# A nanobody against an Adineta steineri condensation domain-containing protein

The binder, a 120-residue nanobody, covered a patch of helix, neighbouring strands and surrounding loops on a condensation domain-containing protein from Adineta steineri. All structures were computed, and every statement about binding rests on prediction rather than measurement.

Target sequence, possibly a single domain: MTYQVISTLPLLGVERYCCLDGGWSTIAHAAHMSGNYSILIRNASTALQCLLKRHSRMRTRLRVDSNQYFLDNLQYNSEQLSSDLFFSAIEISNESWQEIVERRCNQDPYSNNGTVIFPMFHFMLLYYSQQSDDQLFHLVLFQNHCVSDGISGFILINEFLTLATTSNSLEISEPLNTEILPLLG

Starting nanobody: EVQLVESGGGLVQPGGSLRLSCTTSTSIFSKLELGWYRQAPGKQRELVASINTRGSPYYADSMKGRFTISRDNARNTVFLEMNNLTTEDTAVYYCNALNKPRGKEARFYWGQGTQVTVSS

Structure prediction before any mutation:
Amino acid sequence: MTYQVISTLPLLGVERYCCLDGGWSTIAHAAHMSGNYSILIRNASTALQCLLKRHSRMRTRLRVDSNQYFLDNLQYNSEQLSSDLFFSAIEISNESWQEIVERRCNQDPYSNNGTVIFPMFHFMLLYYSQQSDDQLFHLVLFQNHCVSDGISGFILINEFLTLATTSNSLEISEPLNTEILPLLG
Amino acid sequence: EVQLVESGGGLVQPGGSLRLSCTTSTSIFSKLELGWYRQAPGKQRELVASINTRGSPYYADSMKGRFTISRDNARNTVFLEMNNLTTEDTAVYYCNALNKPRGKEARFYWGQGTQVTVSS
Repeated sequence: MTYQVISTLPLLGVERYCCLDGGWSTIAHAAHMSGNYSILIRNASTALQCLLKRHSRMRTRLRVDSNQYFLDNLQYNSEQLSSDLFFSAIEISNESWQEIVERRCNQDPYSNNGTVIFPMFHFMLLYYSQQSDDQLFHLVLFQNHCVSDGISGFILINEFLTLATTSNSLEISEPLNTEILPLLG
Repeated sequence: EVQLVESGGGLVQPGGSLRLSCTTSTSIFSKLELGWYRQAPGKQRELVASINTRGSPYYADSMKGRFTISRDNARNTVFLEMNNLTTEDTAVYYCNALNKPRGKEARFYWGQGTQVTVSS
């Protein structure tokens, strides 16, 4: 499937600073929450399509051509920019949520024979075996460091939550706390 | 594999009622969360109602009071009763199942959809 590029920024000089390791750095923002996470799962596609329309940075890919780096802004197209590229929900079983997040942050981000990073954002919902509707879960936003100046990860998490819930629903708490991984410390 | 088959759509006058049904042959029906979505022309697919494995329903705010979701685990069937229909309810309605397997990614299964048309 071929994406339509609407603009391209060559990463030269100062602009290349965020790609010093060639796009290999991934940052994770984690929100620890409780409630009926199934509603988030069911509404994620609608919320993500709204976010993709609103934020061109979510439609950005890193492309390497002849050892030069480019950020391509892609045209919004709901059929090509499937929500599955940007969202997954996984039941925690034998790993901690931290281990899952760390493994994802260390994953090779490149595709297309090492020439493209896309998507550069991904929401992951991590939940436990459900015994009630009011249970702990983790909403994690992964973003490539090359696009981290565009939108604060916490702001994007809150926007996703707002779009994925209703004003009358008390089924999902506000985040209990948040963390940024993997930061030195 | 979960295959979902919708029925009960059709043409109805404003103020009318319809009952949508969705059946499946899967042995895991009682372990599925079930739902109804709709998509009007030119609009995004939106959640209408869902019902968890314990029978607890959820409704989108715009559907509150007019629509009722229910499930019959003995017959592997989920229902959507729609009352006081308006032209704004015209859409393709999709049956949906959410499977949350232990230690794995949650997975949606979709029906083919059934057309509901509200016009005078």

Numbering is sequential along each chain, not by an antibody scheme. Every substitution was in the binder.

## 1. T53S + K100L

Incorporating T53S + K100L was predicted to reduce affinity sharply. Binder Lys100 had rested against target Tyr37 and Tyr127 and hydrogen-bonded to Ser38, while binder Thr53 had no steady contact. The variant could not be placed reliably, leaving the cause unclear.

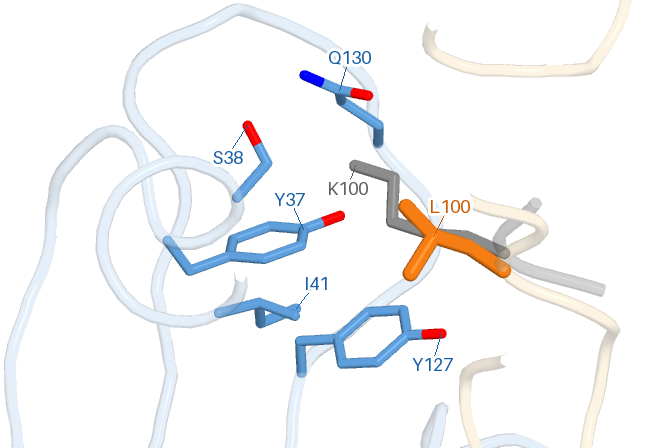
K100L near target Tyr37, Ser38 and Tyr127, with the old side chain gray, the new one orange and target residues blue. Each close-up shows one of several predicted models, with close polar atoms joined by dashes; only those that persist from model to model count as bonds in the text.

## 2. S56G + G103W

With S56G + G103W installed, the nanobody was modelled as a far inferior binder. Its Ser56 had grazed target Asp133, and its Gly103 backbone had hydrogen-bonded to target Glu91. No dependable binding mode emerged; tryptophan may have disturbed a CDR3 shape that needed glycine.

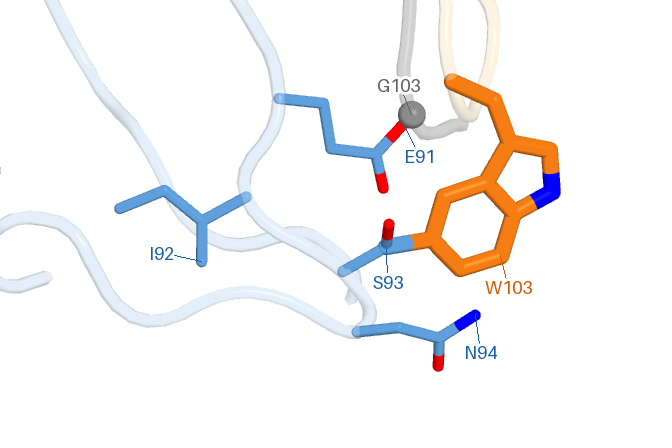
G103W beside target Glu91 through Asn94.

## 3. E33D + S56T + K104R

According to the model, E33D + S56T + K104R likely diminished binding greatly. Binder Glu33 had hydrogen-bonded to target Ser38 and Arg42, while binder Ser56 and Lys104 made only glancing contacts. These earlier contacts did not explain why such conservative changes left the complex unresolved.

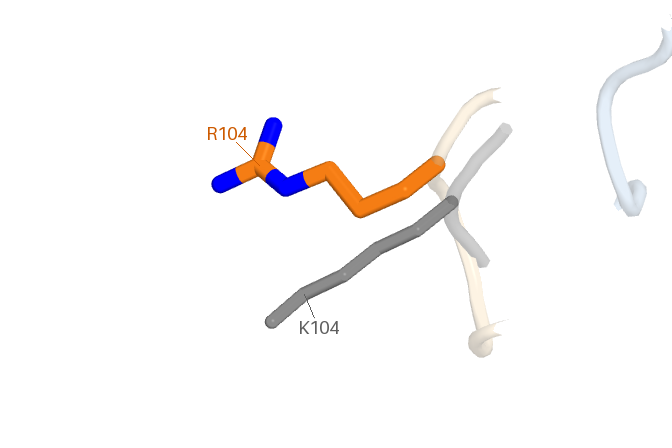
K104R, with no target residue close enough to draw.

## 4. E33D + S56T + K100L

Predicted affinity for E33D + S56T + K100L went up, making it the running best. Binder Asp33 kept the old hydrogen bonds and added a salt bridge to target Arg42. Binder Thr56 lay against target Asp133 and hydrogen-bonded to it, and binder Arg54 reached target Ser132.

Binder Leu100 retained only target Tyr127 as a partner, and framework hydrogen bonds to target Arg42 and Thr46 disappeared. The new polar contacts plausibly outweighed these losses. All three substitutions had appeared in losing variants, so their context mattered.

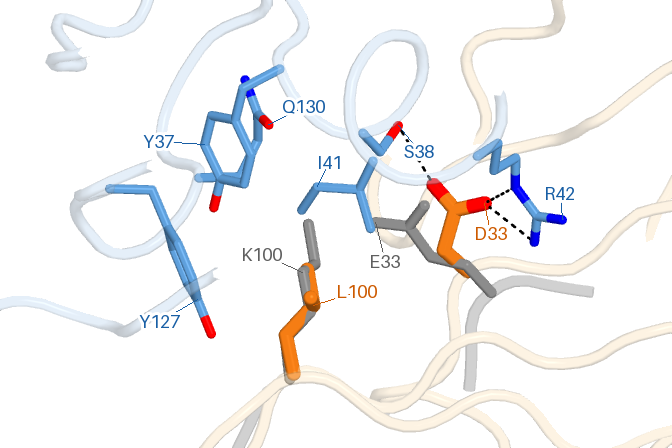
K100L and E33D among target Tyr37, Ser38, Arg42 and Tyr127.

## 5. L34D + R54S + R102N

When L34D + R54S + R102N was introduced, predicted binding weakened. At binder position 54, serine kept the hydrogen bond to the target Gln131 backbone but lost arginine's snug fit against Gln131 and Ser132, a possible cause. Binder Asn102 held target Glu91 and hydrogen-bonded to Ser93, while binder position 34 still only brushed target Arg42.

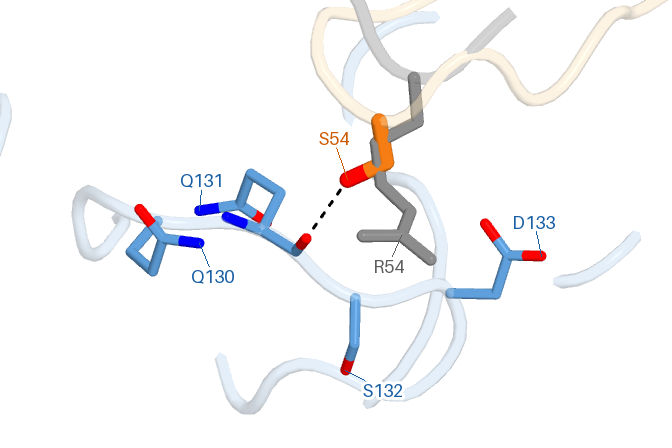
R54S beside target Gln130 through Asp133.

## 6. N96Y + G103H

N96Y + G103H was likely a major setback for predicted binding. Binder Asn96 had hydrogen-bonded to target Arg42, and binder Gly103 had sat lightly against target Glu91. The model could not settle on an arrangement, perhaps because a bulky ring crowded either site.

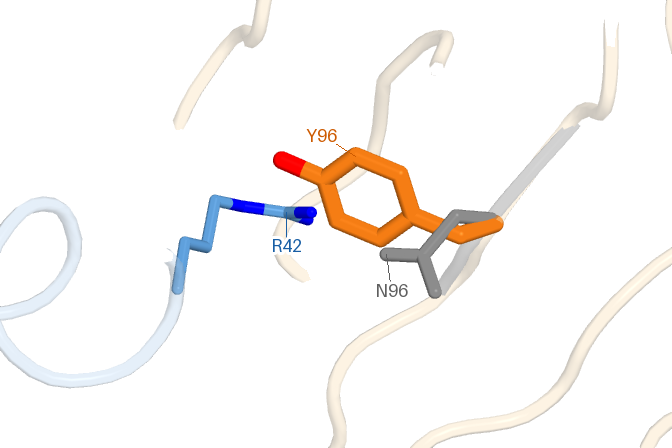
N96Y near target Arg42, with the variant overlaid on the earlier design's pose.

## 7. P101G + K104R

Incorporating P101G + K104R was predicted to boost affinity, and both were carried forward. In CDR3, Arg104 formed a backbone-to-backbone hydrogen bond with target Glu91, which lysine had only skimmed. Binder position 101 stayed peripheral, but removing proline may have let the loop settle against the strand. Binder Arg54 and Tyr58 gained contact with target Gln130 and Glu171, respectively, while binder Arg102 left target Ser93.

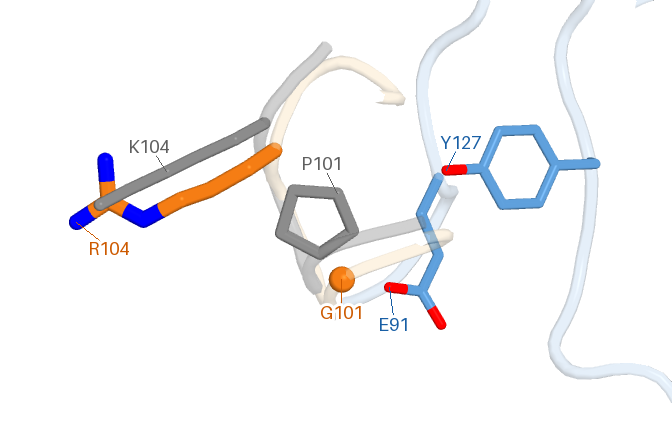
K104R and P101G near target Glu91 and Tyr127.

## 8. D33E + E105R

With D33E + E105R installed, the nanobody was expected to be a far poorer binder. Its Glu33 kept the hydrogen bonds but lost the salt bridge to target Arg42, and its Arg54 withdrew from target Gln130 and Gln131. Those losses apparently outweighed binder Arg105's closer contact with target Ile90.

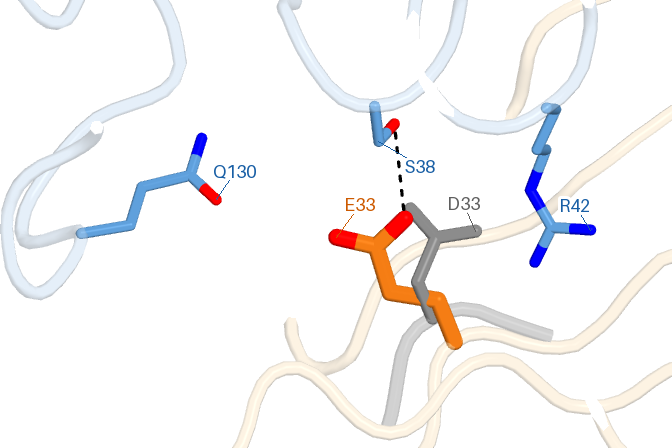
D33E near target Ser38, Arg42 and Gln130.

## 9. G101L + G103D + F108Y

The model suggested that G101L + G103D + F108Y greatly diminished binding, and gave no trustworthy complex. Two CDR3 glycines were lost, and aspartate put a negative charge near target Glu91. Tyrosine also added a hydroxyl where binder Phe108 had covered target Ile41 and Arg42. Any of these could have contributed.

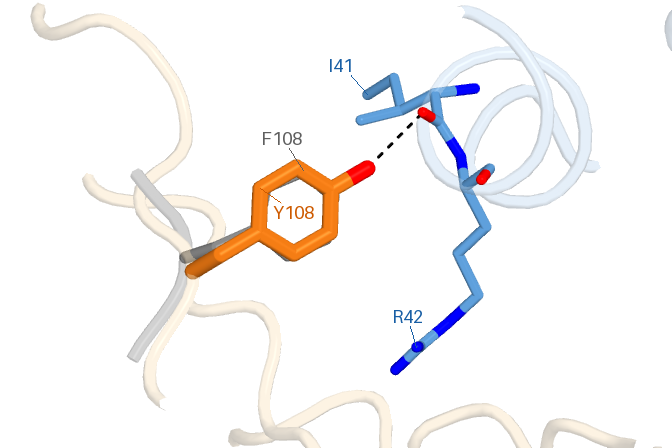
F108Y beside target Ile41 and Arg42.

## 10. G35L + R54L + G103D

Predicted affinity for G35L + R54L + G103D fell steeply, and the binder's position became uncertain. Its Arg54 had lain along target Gln130 to Ser132, hydrogen-bonding to Gln131 and forming a salt bridge with Asp133. Leucine's side chain could supply neither bond. Binder Gly35 and Gly103, near target Arg42 and Glu91 respectively, also gained bulk.

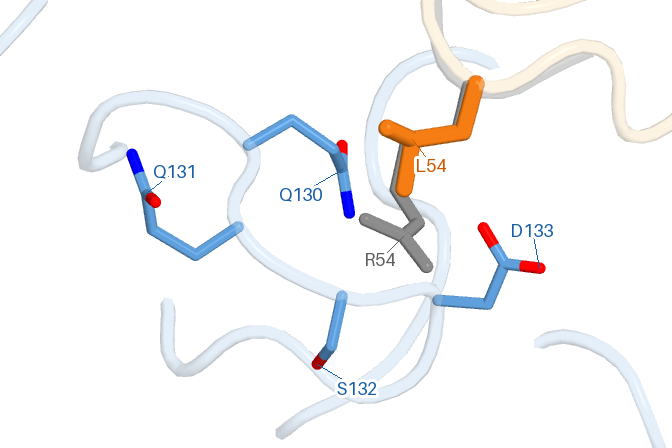
R54L beside target Gln130 through Asp133, overlaid on the earlier design's pose.

## 11. Y58F + L98Y + G103D

When Y58F + L98Y + G103D was introduced, modelled binding was severely weakened, with no credible placement. Phenylalanine lacked the hydroxyl that could link binder Tyr58 to target Thr166, and tyrosine enlarged binder Leu98 against target Ile41 and Arg42. Neither effect could be separated from replacing binder Gly103.

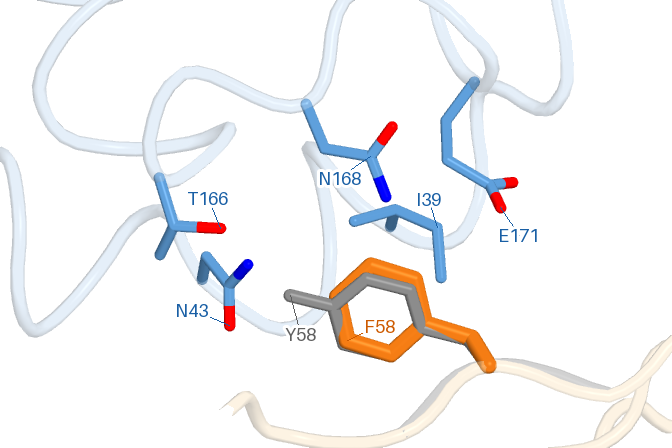
Y58F near target Ile39, Thr166 and Glu171, overlaid on the earlier design's pose.

## 12. L34F + G103A + F108L

L34F + G103A + F108L was predicted to be a large setback, and no convincing complex formed. Binder position 34 grew near target Arg42, while binder position 108 lost its ring over target Ile41 and Arg42. Even alanine at binder position 103 accompanied a collapse, suggesting a need for glycine's backbone freedom, though no variant isolated it.

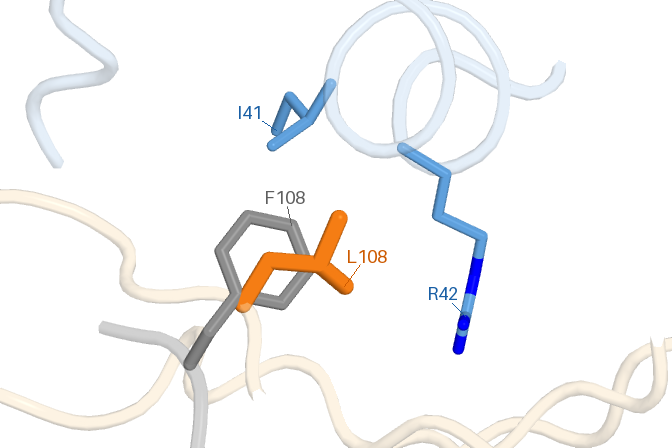
F108L beside target Ile41 and Arg42.

## 13. D33E + R104K

Incorporating D33E + R104K was predicted to cut affinity heavily. This time binder Glu33 kept the salt bridge to target Arg42, so that bond alone could not explain a preference for aspartate. Binder Lys104 lost the backbone pairing with target Glu91, possibly loosening CDR3. Binder Leu100 and Arg54 also slipped off target Tyr37 and Gln130, respectively.

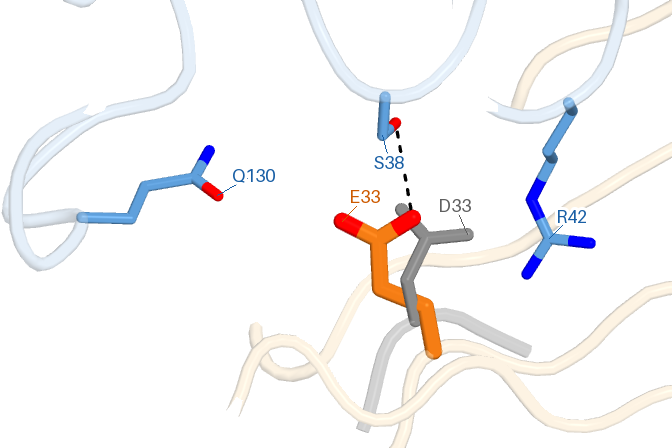
D33E alongside target Ser38, Arg42 and Gln130.

## 14. Y58H + F108M

With Y58H + F108M installed, the nanobody was modelled as a much weaker binder. Its His58 kept target Ile39 but traded Thr166 and Glu171 for a hydrogen bond to Asn168. Binder Met108 preserved phenylalanine's partners, and the framework gained contacts with target Arg42 and Ser167. Binder Arg54, however, lost target Gln130 and Gln131, which may have cost more.

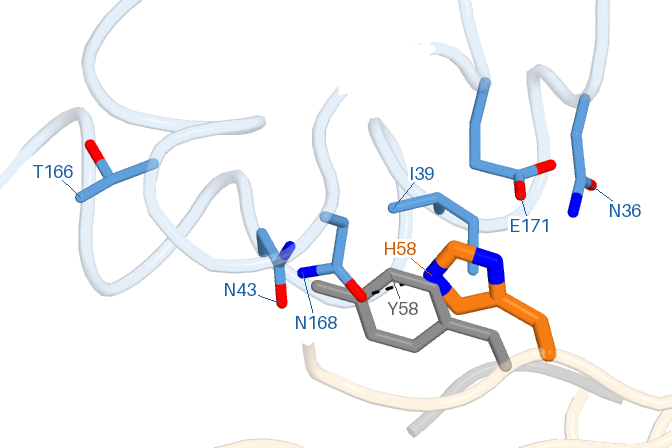
Y58H near target Ile39, Thr166, Asn168 and Glu171.

## 15. Y58N + R104K + F108M

By the model's account, Y58N + R104K + F108M likely diminished binding. Binder Asn58 touched only target Ile39, while binder Met108 still covered target Ile41 and Arg42. Binder Lys104 lost the pairing with target Glu91, and binder Arg54 lost target Gln130 and the Asp133 salt bridge. A new backbone bond between binder Asp61 and target Ser167 apparently did not compensate.

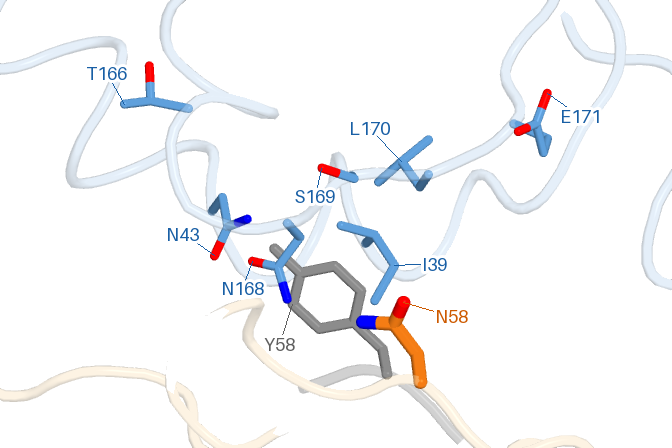
Y58N near target Ile39, Thr166 and Glu171.

## 16. Y58L + A106S

Predicted affinity for Y58L + A106S dropped sharply, leaving no reliable structure. Leucine at binder position 58 offered no polar side chain to the target loop around Thr166. Binder Ala106 had paired with target Ala89 through its backbone, which serine could also do, so that contact gave no obvious explanation.

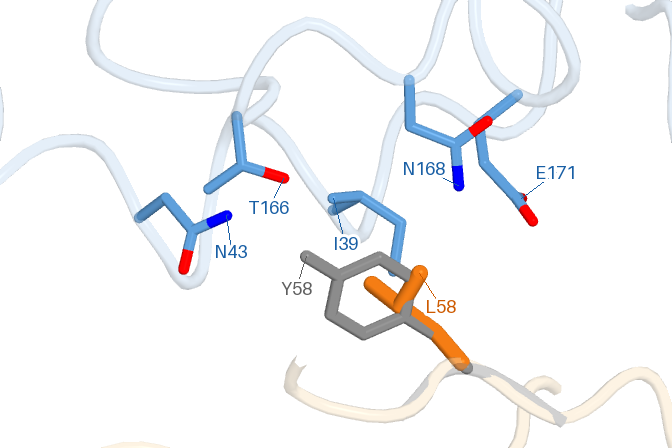
Y58L near target Ile39, Thr166 and Glu171, overlaid on the earlier design's pose.

## 17. K31S + Y58N + R102S

When K31S + Y58N + R102S was introduced, predicted binding improved, giving a new running best. Binder Asn58 kept target Ile39 and, unlike in trial 15, exchanged Thr166 and Glu171 for hydrogen bonds to Asn168 and the Ser169 backbone. Framework Asp61 closed against target Ser167 and Asn168. This network plausibly outweighed the backbone bond to target Glu91 lost at binder position 102. Binder position 31 still made no steady contact.

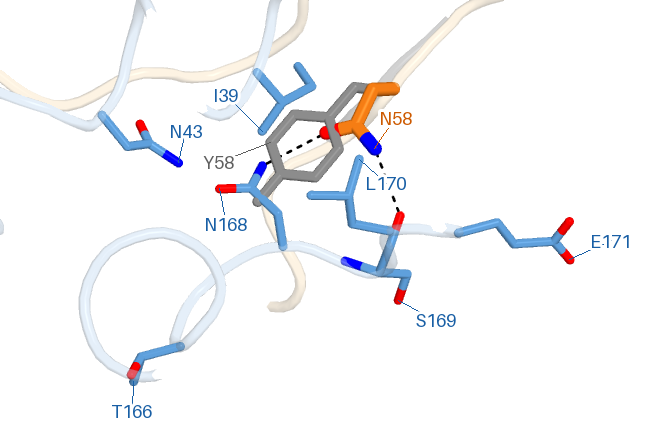
Y58N near target Ile39, Asn168 and Ser169.

## What the predictions favor

The best design came from trial 17 and carried K31S + E33D + S56T + Y58N + K100L + P101G + R102S + K104R. Its predicted binding was far better than the start's, with moderate confidence in the interface.

Final nanobody: EVQLVESGGGLVQPGGSLRLSCTTSTSIFSSLDLGWYRQAPGKQRELVASINTRGTPNYADSMKGRFTISRDNARNTVFLEMNNLTTEDTAVYYCNALNLGSGREARFYWGQGTQVTVSS

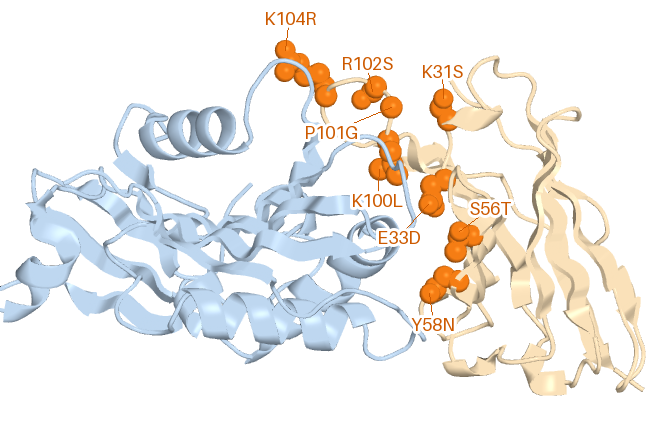
The final complex, with the target pale blue, the binder pale orange and side chains that differ from the start as orange spheres.

On the target helix, the predictions favored surrounding Arg42 with a short acid at binder position 33, a hydrogen-bonding Asn96, and hydrophobic Leu98 and Phe108, which also covered target Ile41. Binder Leu100 suited the target's aromatic Tyr37 and Tyr127.

The target strand at Ala89 to Glu91 was held mainly through the backbone of binder Gly103, Arg104 and Ala106. The target loop from Gln130 to Asp133 favored a long, positive binder Arg54, with binder Asn52 and Thr56 hydrogen-bonding to Asp133. Target Ser167 to Ser169 suited small polar partners, binder Asn58 and Asp61.

The predictions argued against replacing binder Gly103, Arg54 or Phe108, restoring Glu33 or Lys104, or making position 58 purely hydrophobic. Since substitutions were always tested together, these preferences describe combinations rather than isolated effects.